The target is a four helix bundle protein from a Planctomycetota bacterium, and the binder is an antibody Fv with a heavy and a light chain. The chemical problem is a mixed surface, mostly helical. Acids (Glu4, Glu5, Glu11) and bases (Arg7, Lys14, Lys103) sit among greasy side chains such as Val100, Met104, Ala107 and Phe108, with Met1 and Leu6 in loops at the edge. A binder has to bury the greasy parts without stranding charge or setting like charges against each other.

Every structure and every verdict on binding here came from computation; nothing was measured. Numbering runs sequentially along each chain as shown.

Target sequence: MRFEELRVWQEARKLVRDVHVALKHLRNDAGLGDQMRRAAISVVSNIAEGNDRGTSREFRQFLIIARGSCGELRAQLYVASDLGYLDEGRFTELTTQASVLSKMLSAFIASLTKQ

Starting antibody, the first reference: VH: EVQLQQSGAELVKPGSSVKISCKTSGDDILFLAINWVKQSHGKSLEWIGNIEAYNDETRYNQKFKGKATLTVDKSSSTAYIQLNSLTSEDSAVYYCARNNLLDPSINDIYLDYWGQGTTLTVSS VL: DIVMTQSPASLSASVGDTVTITCRASEFISNYLTWYQQKQGGSPQLLVYAASNLADAVPSRFSGSGSGTQFSLKINRLQPEDFGTYYCQHGYSYPLAFGGGTKLEIK

In silico complex, binder last:
Amino acid sequence: MRFEELRVWQEARKLVRDVHVALKHLRNDAGLGDQMRRAAISVVSNIAEGNDRGTSREFRQFLIIARGSCGELRAQLYVASDLGYLDEGRFTELTTQASVLSKMLSAFIASLTKQ
Amino acid sequence: EVQLQQSGAELVKPGSSVKISCKTSGDDILFLAINWVKQSHGKSLEWIGNIEAYNDETRYNQKFKGKATLTVDKSSSTAYIQLNSLTSEDSAVYYCARNNLLDPSINDIYLDYWGQGTTLTVSS
Amino acid sequence: DIVMTQSPASLSASVGDTVTITCRASEFISNYLTWYQQKQGGSPQLLVYAASNLADAVPSRFSGSGSGTQFSLKINRLQPEDFGTYYCQHGYSYPLAFGGGTKLEIK
Repeated sequence: MRFEELRVWQEARKLVRDVHVALKHLRNDAGLGDQMRRAAISVVSNIAEGNDRGTSREFRQFLIIARGSCGELRAQLYVASDLGYLDEGRFTELTTQASVLSKMLSAFIASLTKQ
Repeated sequence: EVQLQQSGAELVKPGSSVKISCKTSGDDILFLAINWVKQSHGKSLEWIGNIEAYNDETRYNQKFKGKATLTVDKSSSTAYIQLNSLTSEDSAVYYCARNNLLDPSINDIYLDYWGQGTTLTVSS
Repeated sequence: DIVMTQSPASLSASVGDTVTITCRASEFISNYLTWYQQKQGGSPQLLVYAASNLADAVPSRFSGSGSGTQFSLKINRLQPEDFGTYYCQHGYSYPLAFGGGTKLEIK
């Protein structure tokens, strides 16, 4: 299966878009925005790379890394909110997306373990 | 208990619009994609589209773009399909059905529970 | 778009018979093939997912098989409650698509 057809990849792609939109006007943030954008891209990139590896074991390892990056982003969203970089509505939307994606990644990882 | 309860049958005139509801219970709608399917006179099923509740993202079968609009109200756990510019060809049974985003088989899009169906009759 | 071709369109069988329904995809769909059962007057119900996994509470006389583009649903020792219409559906990509159905009738 091509990674573009994976549901978890499609949801990760949306998260990257939404993070970039939420941060596009952010300035003087001590690099937090760049870290958040990198964490979001890491989710998408690791899902794609894992899919294109030859084994379920390798795919599982890259999905674990992607889930880790998703958790990193979720933590950074709290920091961004605390510092006033995100309004409450945007914070809730993005943390919900990151949480749902993390649970989807966990379900996928579990399915590869049972194979 | 998992349940999808649809609104009742509709008899409408050509050119009008109708909105059909699908209330979910048992699982949190936040982790569901609600799909809509048309069945004409006991014929094959046609996928209309779906909506993912947590992000309001919609997908439509190209055949139904402009005909159908999908929405969701998370606070009431209810999904909706609005059908516009109705003609007799829109007379059918409309089903909602769910895909669980947390299902271990997340790469396989299948519909684990279905509503009871809503009969739409468009009469001249 | 992926087209699902289901055969036969109808099938008559007696209680106790073994029947097989087939479904072909116009493109590769891995094992992302689902079977639904629709009894008269009812909604479709999940029967088999991922080509071969029985849904909860589905009797073991049902079995699904296949991968790639060719799939089958087999029903051993037909019971009165098994008569109705069966649909296959691919879940490989959007748009989702169903087969034309197989009406399984008593006799």

In the starting model the heavy chain did most of the work. Tyr54, Asn55 and Arg59 in CDR-H2 engaged target Glu11, Phe31 in CDR-H1 lay against Val100 and Lys103, and CDR-H3 reached Arg7, Leu6 and Phe108. The light chain added only Tyr32, against Met1, and Tyr92, hydrogen-bonded to Glu5.

### Mutant 1: heavy p.Asn100Glu

This swap put an acid into CDR-H3, where heavy Asn100 made only slight contact with target Arg7. It is predicted to diminish binding, so the reference stayed as it was. The model gave no reliable placement for Glu100, and its contacts cannot be read. An acid near Arg7 looks attractive on charge alone, but the site also holds several acids, which may have offset any gain.

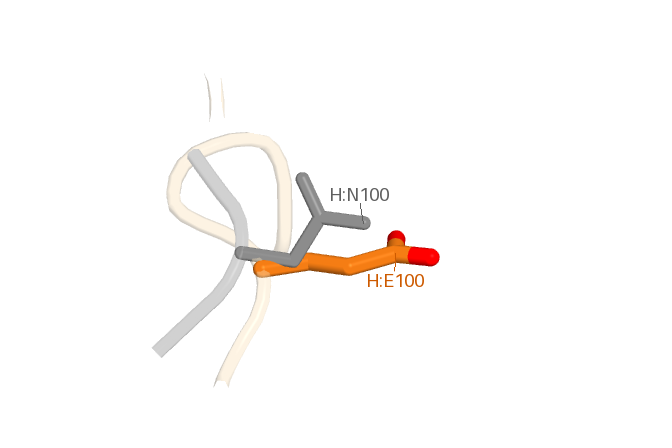
Close-up of heavy p.Asn100Glu, old side chain in gray and new one in orange; target residues are blue in these views, but none is close enough to be drawn here. Dashes in these pictures mark polar contacts in a single prediction; the discussion ignores those that don't recur across predictions.

### Mutant 2: heavy p.Asn107Leu

Heavy Asn107, near the end of CDR-H3, rested against target Leu6. The swap offered that greasy neighbor a greasy partner. It is predicted to be deleterious, and the reference was kept. Leu107 had no dependable modelled position, so the contacts do not explain the loss; matching one greasy neighbor was evidently not enough.

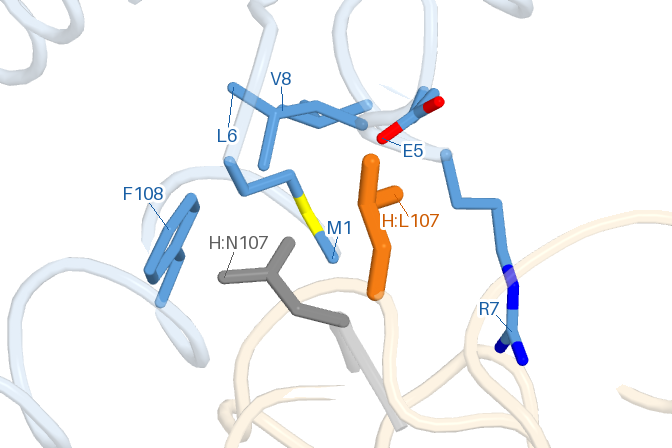
Heavy p.Asn107Leu laid onto the earlier design's pose, with target Met1, Glu5, Leu6, Arg7, Val8 and Phe108.

### Mutant 3: heavy p.Leu101Tyr

Heavy Leu101, also in CDR-H3, packed against target Arg7. Exchanging it for tyrosine is predicted to diminish binding, and the swap was dropped. The new side chain could not be placed with confidence. Tyrosine is larger than leucine and carries a polar hydroxyl, so a poor fit in leucine's space is a plausible cause.

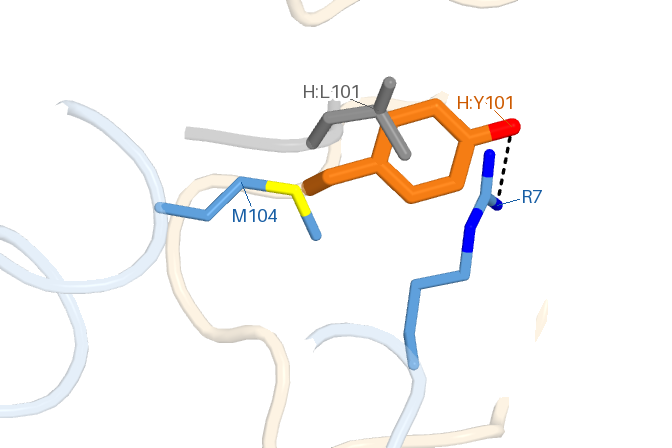
Close-up of heavy p.Leu101Tyr, with target Arg7 and Met104.

### Mutant 4: heavy p.Asn99Tyr

Heavy Asn99 hydrogen-bonded to target Arg7 from CDR-H3. Replacing it with tyrosine is predicted to be neutral, and the reference did not change. Tyr99 kept only a light touch on Arg7, without the hydrogen bond. The larger aromatic side chain may have made up for that loss, though the contacts do not show how.

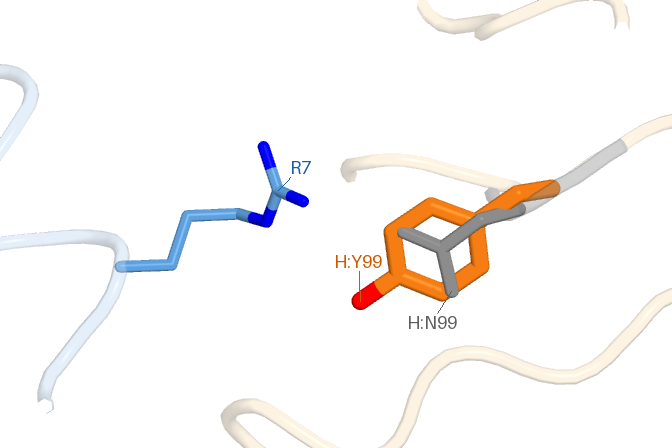
Close-up of heavy p.Asn99Tyr, with target Arg7.

### Mutant 5: heavy p.Phe31Met

In CDR-H1, heavy Phe31 packed against target Val100 and Lys103. Its swap to methionine is predicted to boost binding, and this mutant became the new reference. Met31 kept both neighbors. Elsewhere, heavy Glu52 gained a salt bridge with Arg7, while heavy Arg59 came near the same residue with like charge. Heavy Leu101 moved from Arg7 to Met104, Leu30 let go of Thr96, and Asn99 lost its hydrogen bond to Arg7. Methionine is greasy but slimmer and more flexible than phenylalanine, which probably suits this spot.

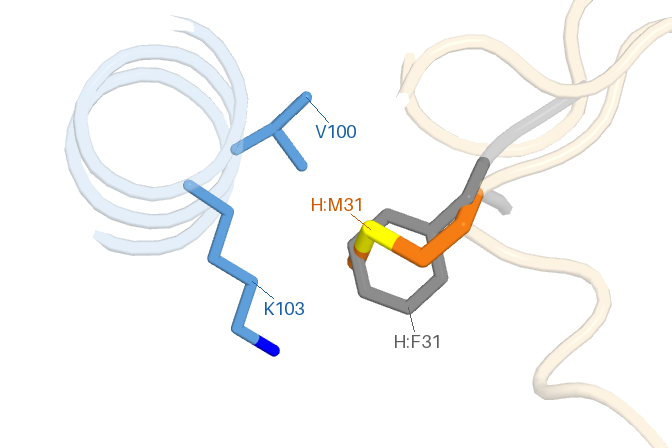
Close-up of heavy p.Phe31Met, with target Val100 and Lys103.

### Mutant 6: heavy p.Ser105His

Heavy Ser105 in CDR-H3 had no lasting contact with the target in the reference. Trading it for histidine is predicted to make no real difference, and it was not carried forward. His105 found no lasting contact either, although neighboring heavy Ile106 shifted from Phe108 to Arg7. With neither side chain engaged, a flat result is unsurprising.

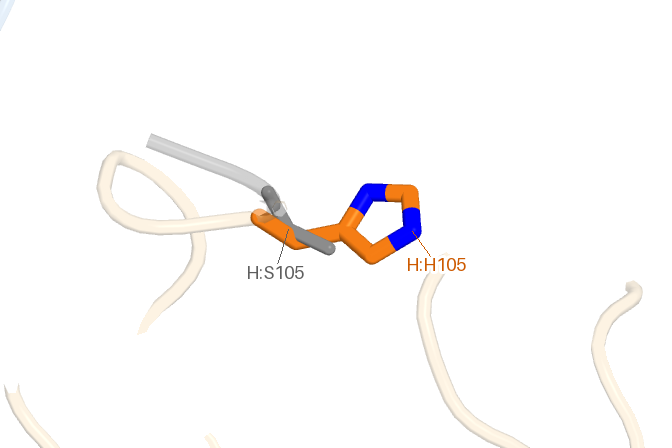
Close-up of heavy p.Ser105His, with no target residue close enough to be drawn.

### Mutant 7: heavy p.Asp103Gly

Heavy Asp103, in the middle of CDR-H3, likewise had no stable target contact. Its swap to glycine is predicted to boost binding by a large margin, and the mutant became the reference. Gly103 itself only grazed Arg7; the larger changes were around it. Heavy Asp28 formed a salt bridge with target Lys103, Leu101 packed on Arg7 again, and Leu102 moved from Lys103 to Ala107. The Glu52 salt bridge with Arg7 was lost, as was the like-charge approach of Arg59. Glycine is small and flexible, so the loop may have settled better against the target.

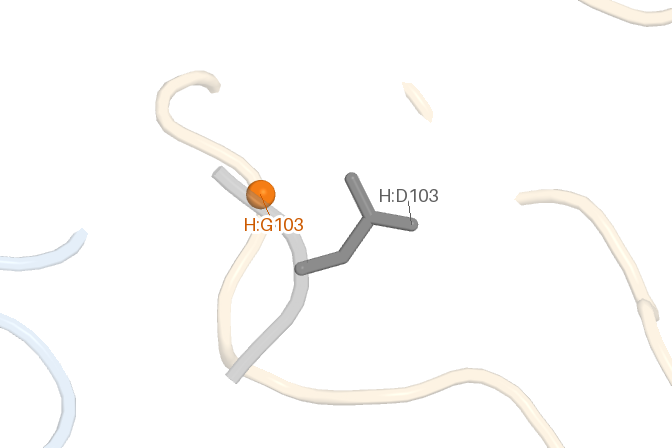
Close-up of heavy p.Asp103Gly, with no target residue close enough to be drawn.

### Mutant 8: heavy p.Asn99Tyr/p.Pro104Ile

The tyrosine at heavy 99 was tried again, now with a second CDR-H3 swap. In this reference Asn99 had no steady contact, while Pro104 shared a backbone hydrogen bond with target Arg7 and packed on Phe108. Together the swaps are predicted to be beneficial, and the pair was carried forward. Tyr99 now hydrogen-bonded to Arg7 and packed on it, and Ile104 kept both of proline's contacts. Heavy Tyr54 gained Thr96 and light Tyr32 a hydrogen bond to Glu5; heavy Leu101 lost Met104, and Ser105 a backbone hydrogen bond to Arg7. Tyrosine brings both a ring and a hydroxyl to Arg7, which may have helped in the altered loop, but the two swaps cannot be separated.

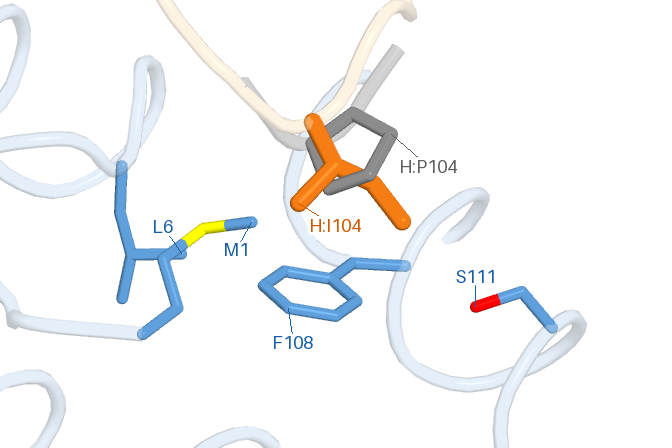
Close-up of heavy p.Pro104Ile, with target Met1, Leu6, Phe108 and Ser111.

### Mutant 9: heavy p.Ala53Val/p.Tyr54Phe/p.Leu102Lys

Two of these swaps lay in CDR-H2 and one in CDR-H3. Heavy Ala53 had no lasting contact. Tyr54 hydrogen-bonded to target Glu11 and packed on Thr96, Gln97 and Val100, and Leu102 packed on Met104 and Ala107. The trio is predicted to boost binding, and it became the reference. Phe54 gave up the hydrogen bond but packed on all four of those residues, Glu11 included. Lys102 kept Ala107 and lost Met104, and Val53 still touched nothing steadily. Heavy Glu52 no longer sat near Glu11, and light Tyr32 lost its bond to Glu5. Phenylalanine keeps the aromatic bulk without a hydroxyl to satisfy, a possible advantage, but no single swap can claim the gain.

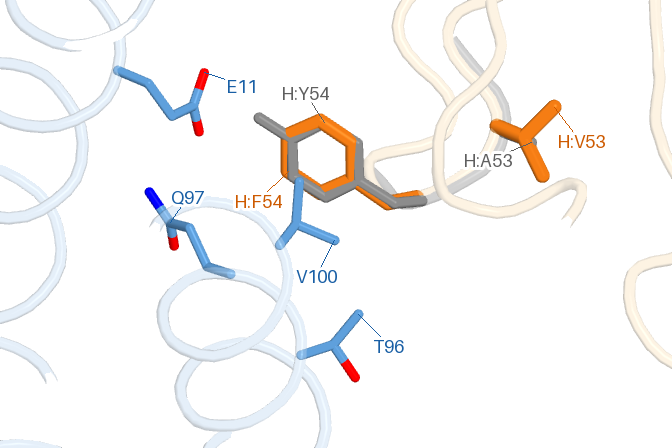
Close-up of heavy p.Tyr54Phe and p.Ala53Val, with target Glu11, Thr96, Gln97 and Val100.

### Mutant 10: heavy p.Asp28Val/p.Leu101Phe/p.Ile104Leu

All three old residues were in use: heavy Asp28 in a salt bridge with target Lys103, Leu101 against Arg7 and Met104, and Ile104 against Phe108 with its backbone hydrogen bond to Arg7. The combination is predicted to be strongly deleterious, and the reference held. None of the new side chains was placed reliably. Valine cannot replace aspartate's charge, which may be part of the cost, but the share of each swap is unknown.

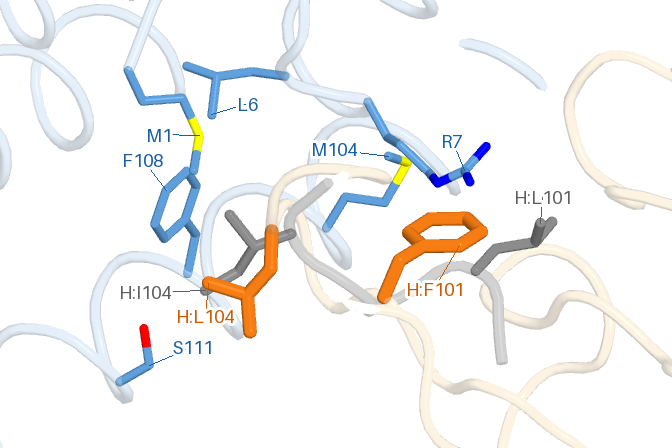
Close-up of heavy p.Ile104Leu and p.Leu101Phe, with target Met1, Leu6, Arg7, Met104, Phe108 and Ser111.

### Mutant 11: heavy p.Phe54Ile/p.Ile106Gly

Heavy Phe54 packed on target Glu11, Thr96, Gln97 and Val100. Heavy Ile106 shared a backbone hydrogen bond with Glu5 and packed on Glu5, Arg7 and Gln10. Changing both is predicted to diminish binding severely, so neither was kept. No trustworthy pose emerged for either position. Both swaps removed side-chain bulk from well-packed places, a likely reason for the drop, though its division between them is open.

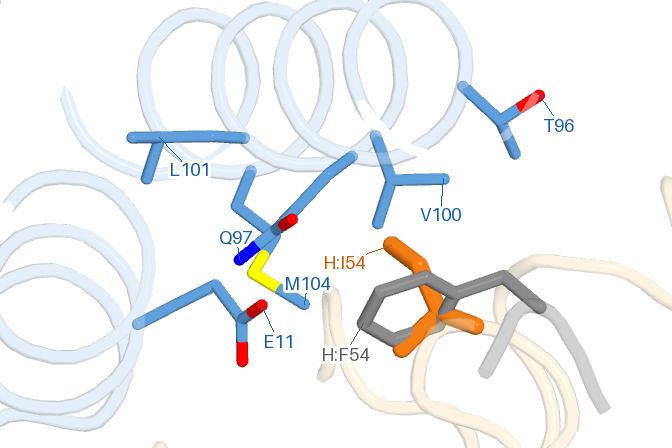
Heavy p.Phe54Ile laid onto the earlier design's pose, with target Glu11, Thr96, Gln97, Val100, Leu101 and Met104.

### Mutant 12: light p.Tyr32Lys

The one light-chain swap fell in CDR-L1, where Tyr32 made slight contact with target Met1 and Glu5. It is predicted to be deleterious by a wide margin, and the reference stood. Lys32 made no lasting contact, despite an acid nearby. Heavy Phe54 also lost Glu11 and Gln97, and heavy Arg59 was no longer close to Lys14. New links, a salt bridge from heavy Glu52 to Arg7 and a backbone hydrogen bond between heavy Gly103 and Val8, did not compensate. Losing an aromatic side chain beside Met1 may have mattered, but such a slight contact does not account for so large a drop.

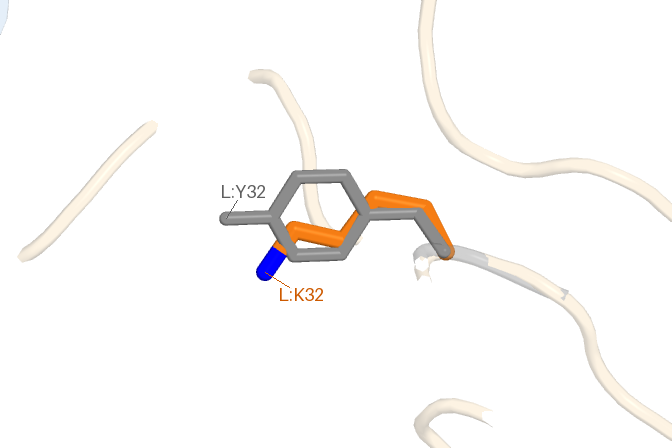
Light p.Tyr32Lys, with the old binder laid onto the new pose and no target residue close enough to be drawn.

### Mutant 13: heavy p.Glu52Trp

Heavy Glu52 in CDR-H2 made a slight contact with target Arg7. Its swap to tryptophan is predicted to diminish binding greatly, and it was rejected. Trp52 had no dependable placement. A bulky, uncharged ring in place of a smaller acid near Arg7 probably fits badly in both size and charge.

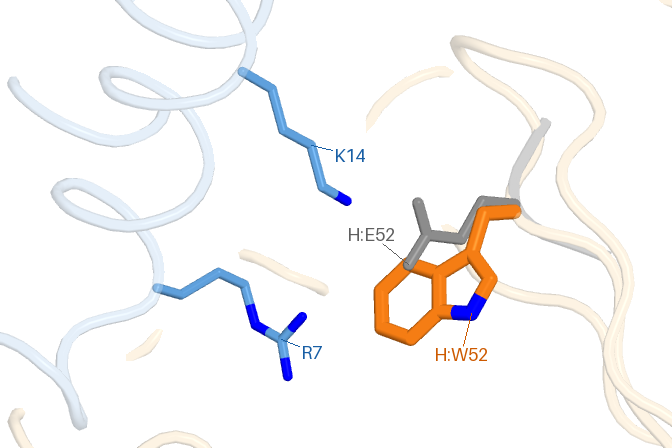
Heavy p.Glu52Trp laid onto the earlier design's pose, with target Arg7 and Lys14.

### Mutant 14: heavy p.Glu57Asp

Heavy Glu57, at the edge of CDR-H2, formed a salt bridge with target Lys14. Shortening it to aspartate is predicted to be neutral, and the reference was unchanged. Asp57 had no steady contact, while light Tyr32 regained a hydrogen bond to Glu5. Aspartate has the same charge on a shorter side chain, so it may simply fall short of Lys14; the salt bridge seems to add little.

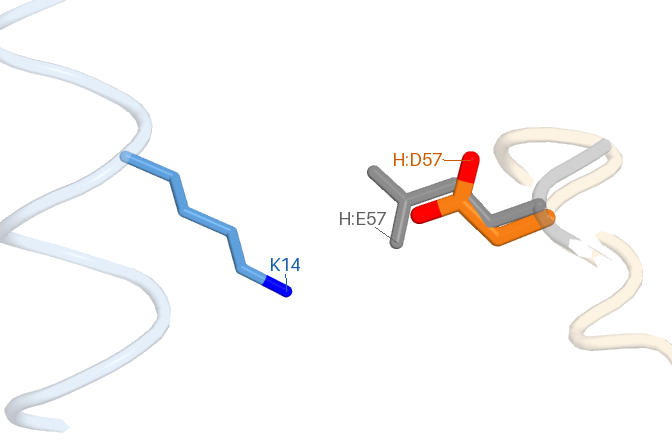
Close-up of heavy p.Glu57Asp, with target Lys14.

### Mutant 15: heavy p.Met31Phe

This swap restored the original phenylalanine at heavy 31, where Met31 packed on target Val100 and Lys103. It is predicted to be severely deleterious, and methionine stayed. Phe31 still met both residues, but heavy Asp28 lost its salt bridge with Lys103, Phe54 lost Glu11, and Glu52 came close to Glu11 with like charge. The bulkier, stiffer ring may have disturbed its surroundings.

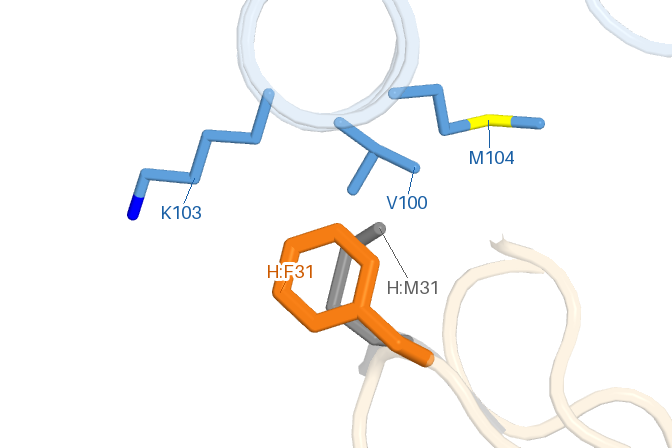
Close-up of heavy p.Met31Phe, with target Val100, Lys103 and Met104.

### Mutant 16: heavy p.Ile106Gln

Heavy Ile106 held its place through a backbone hydrogen bond with target Glu5 and packing on Glu5, Arg7 and Gln10. Its swap to glutamine is predicted to diminish binding greatly, and it was not adopted. Gln106 only brushed Arg7 and Gln10, and the backbone link was gone. Heavy Phe54 again lost Glu11 and Gln97. Leu30 gained Thr96, Glu52 a salt bridge with Arg7, and Gly103 a backbone hydrogen bond with Val8, without rescuing the result. A polar amide is a weaker greasy partner than isoleucine, which fits the loss.

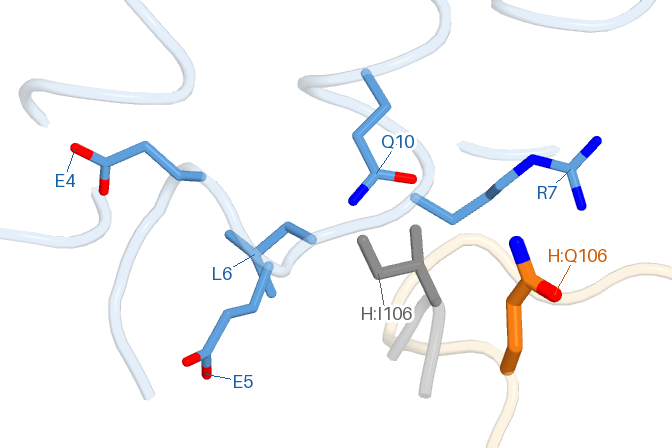
Close-up of heavy p.Ile106Gln, with target Glu4, Glu5, Leu6, Arg7 and Gln10.

### Mutant 17: heavy p.Met31Asp

Heavy Met31 was again the residue against target Val100 and Lys103, this time exchanged for an acid. The swap is predicted to be highly deleterious, and the reference remained. Asp31 could not be placed with confidence. Any attraction to Lys103 apparently did not repay the loss of a greasy side chain beside Val100.

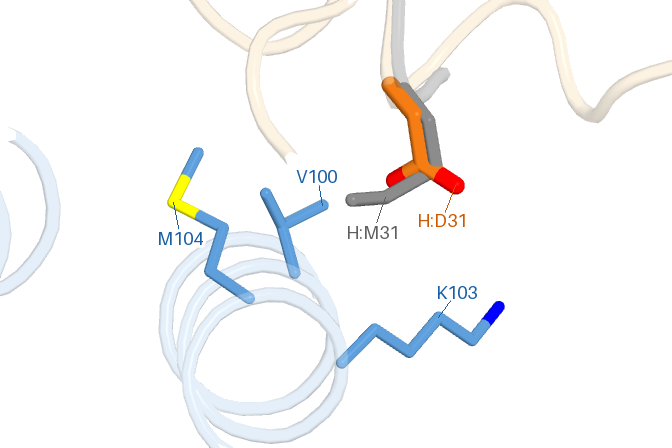
Heavy p.Met31Asp laid onto the earlier design's pose, with target Val100, Lys103 and Met104.

### The best design

The best design overall was mutant 9, predicted to bind far better than the starting antibody. It carried seven heavy-chain swaps: p.Phe31Met, p.Ala53Val, p.Tyr54Phe, p.Asn99Tyr, p.Leu102Lys, p.Asp103Gly and p.Pro104Ile.

Final sequence: VH: EVQLQQSGAELVKPGSSVKISCKTSGDDILMLAINWVKQSHGKSLEWIGNIEVFNDETRYNQKFKGKATLTVDKSSSTAYIQLNSLTSEDSAVYYCARYNLKGISINDIYLDYWGQGTTLTVSS VL: DIVMTQSPASLSASVGDTVTITCRASEFISNYLTWYQQKQGGSPQLLVYAASNLADAVPSRFSGSGSGTQFSLKINRLQPEDFGTYYCQHGYSYPLAFGGGTKLEIK

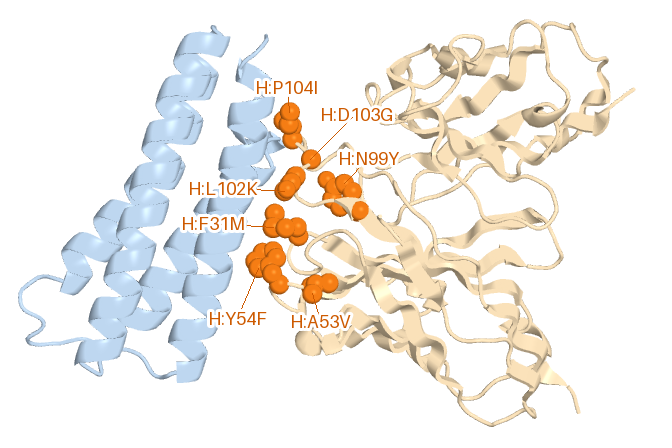
The whole final complex, target pale blue and binder pale orange, with the side chains that differ from the start as orange spheres.

### What this target wants from a binder

The predictions favor a heavy chain that covers the greasy patches closely and places charge sparingly. Heavy 31 wants a flexible, greasy methionine against Val100 and Lys103; phenylalanine and aspartate both fared worse there. Heavy 106 wants isoleucine over Glu5, Arg7 and Gln10, since glutamine alone was costly. Glycine at heavy 103 brought a large predicted gain with little contact of its own, a reminder that loop shape can matter as much as touch.

Other preferences are less certain. Phenylalanine at heavy 54, tyrosine at 99 and isoleucine at 104 all belong to the best design, but each gained only in company, and tyrosine 99 alone was neutral in the starting design. Leucine at heavy 101 is the safer choice, as tyrosine was worse and phenylalanine failed within a group. Asp28 pairs sensibly with target Lys103, though its loss was tested only alongside other swaps.

The predictions also advise against tryptophan at heavy 52, lysine at light 32, glutamate at heavy 100 and leucine at heavy 107. Heavy 57 tolerated a shorter acid, and heavy 105 accepted histidine in an earlier reference, so these look like the freer positions for further change.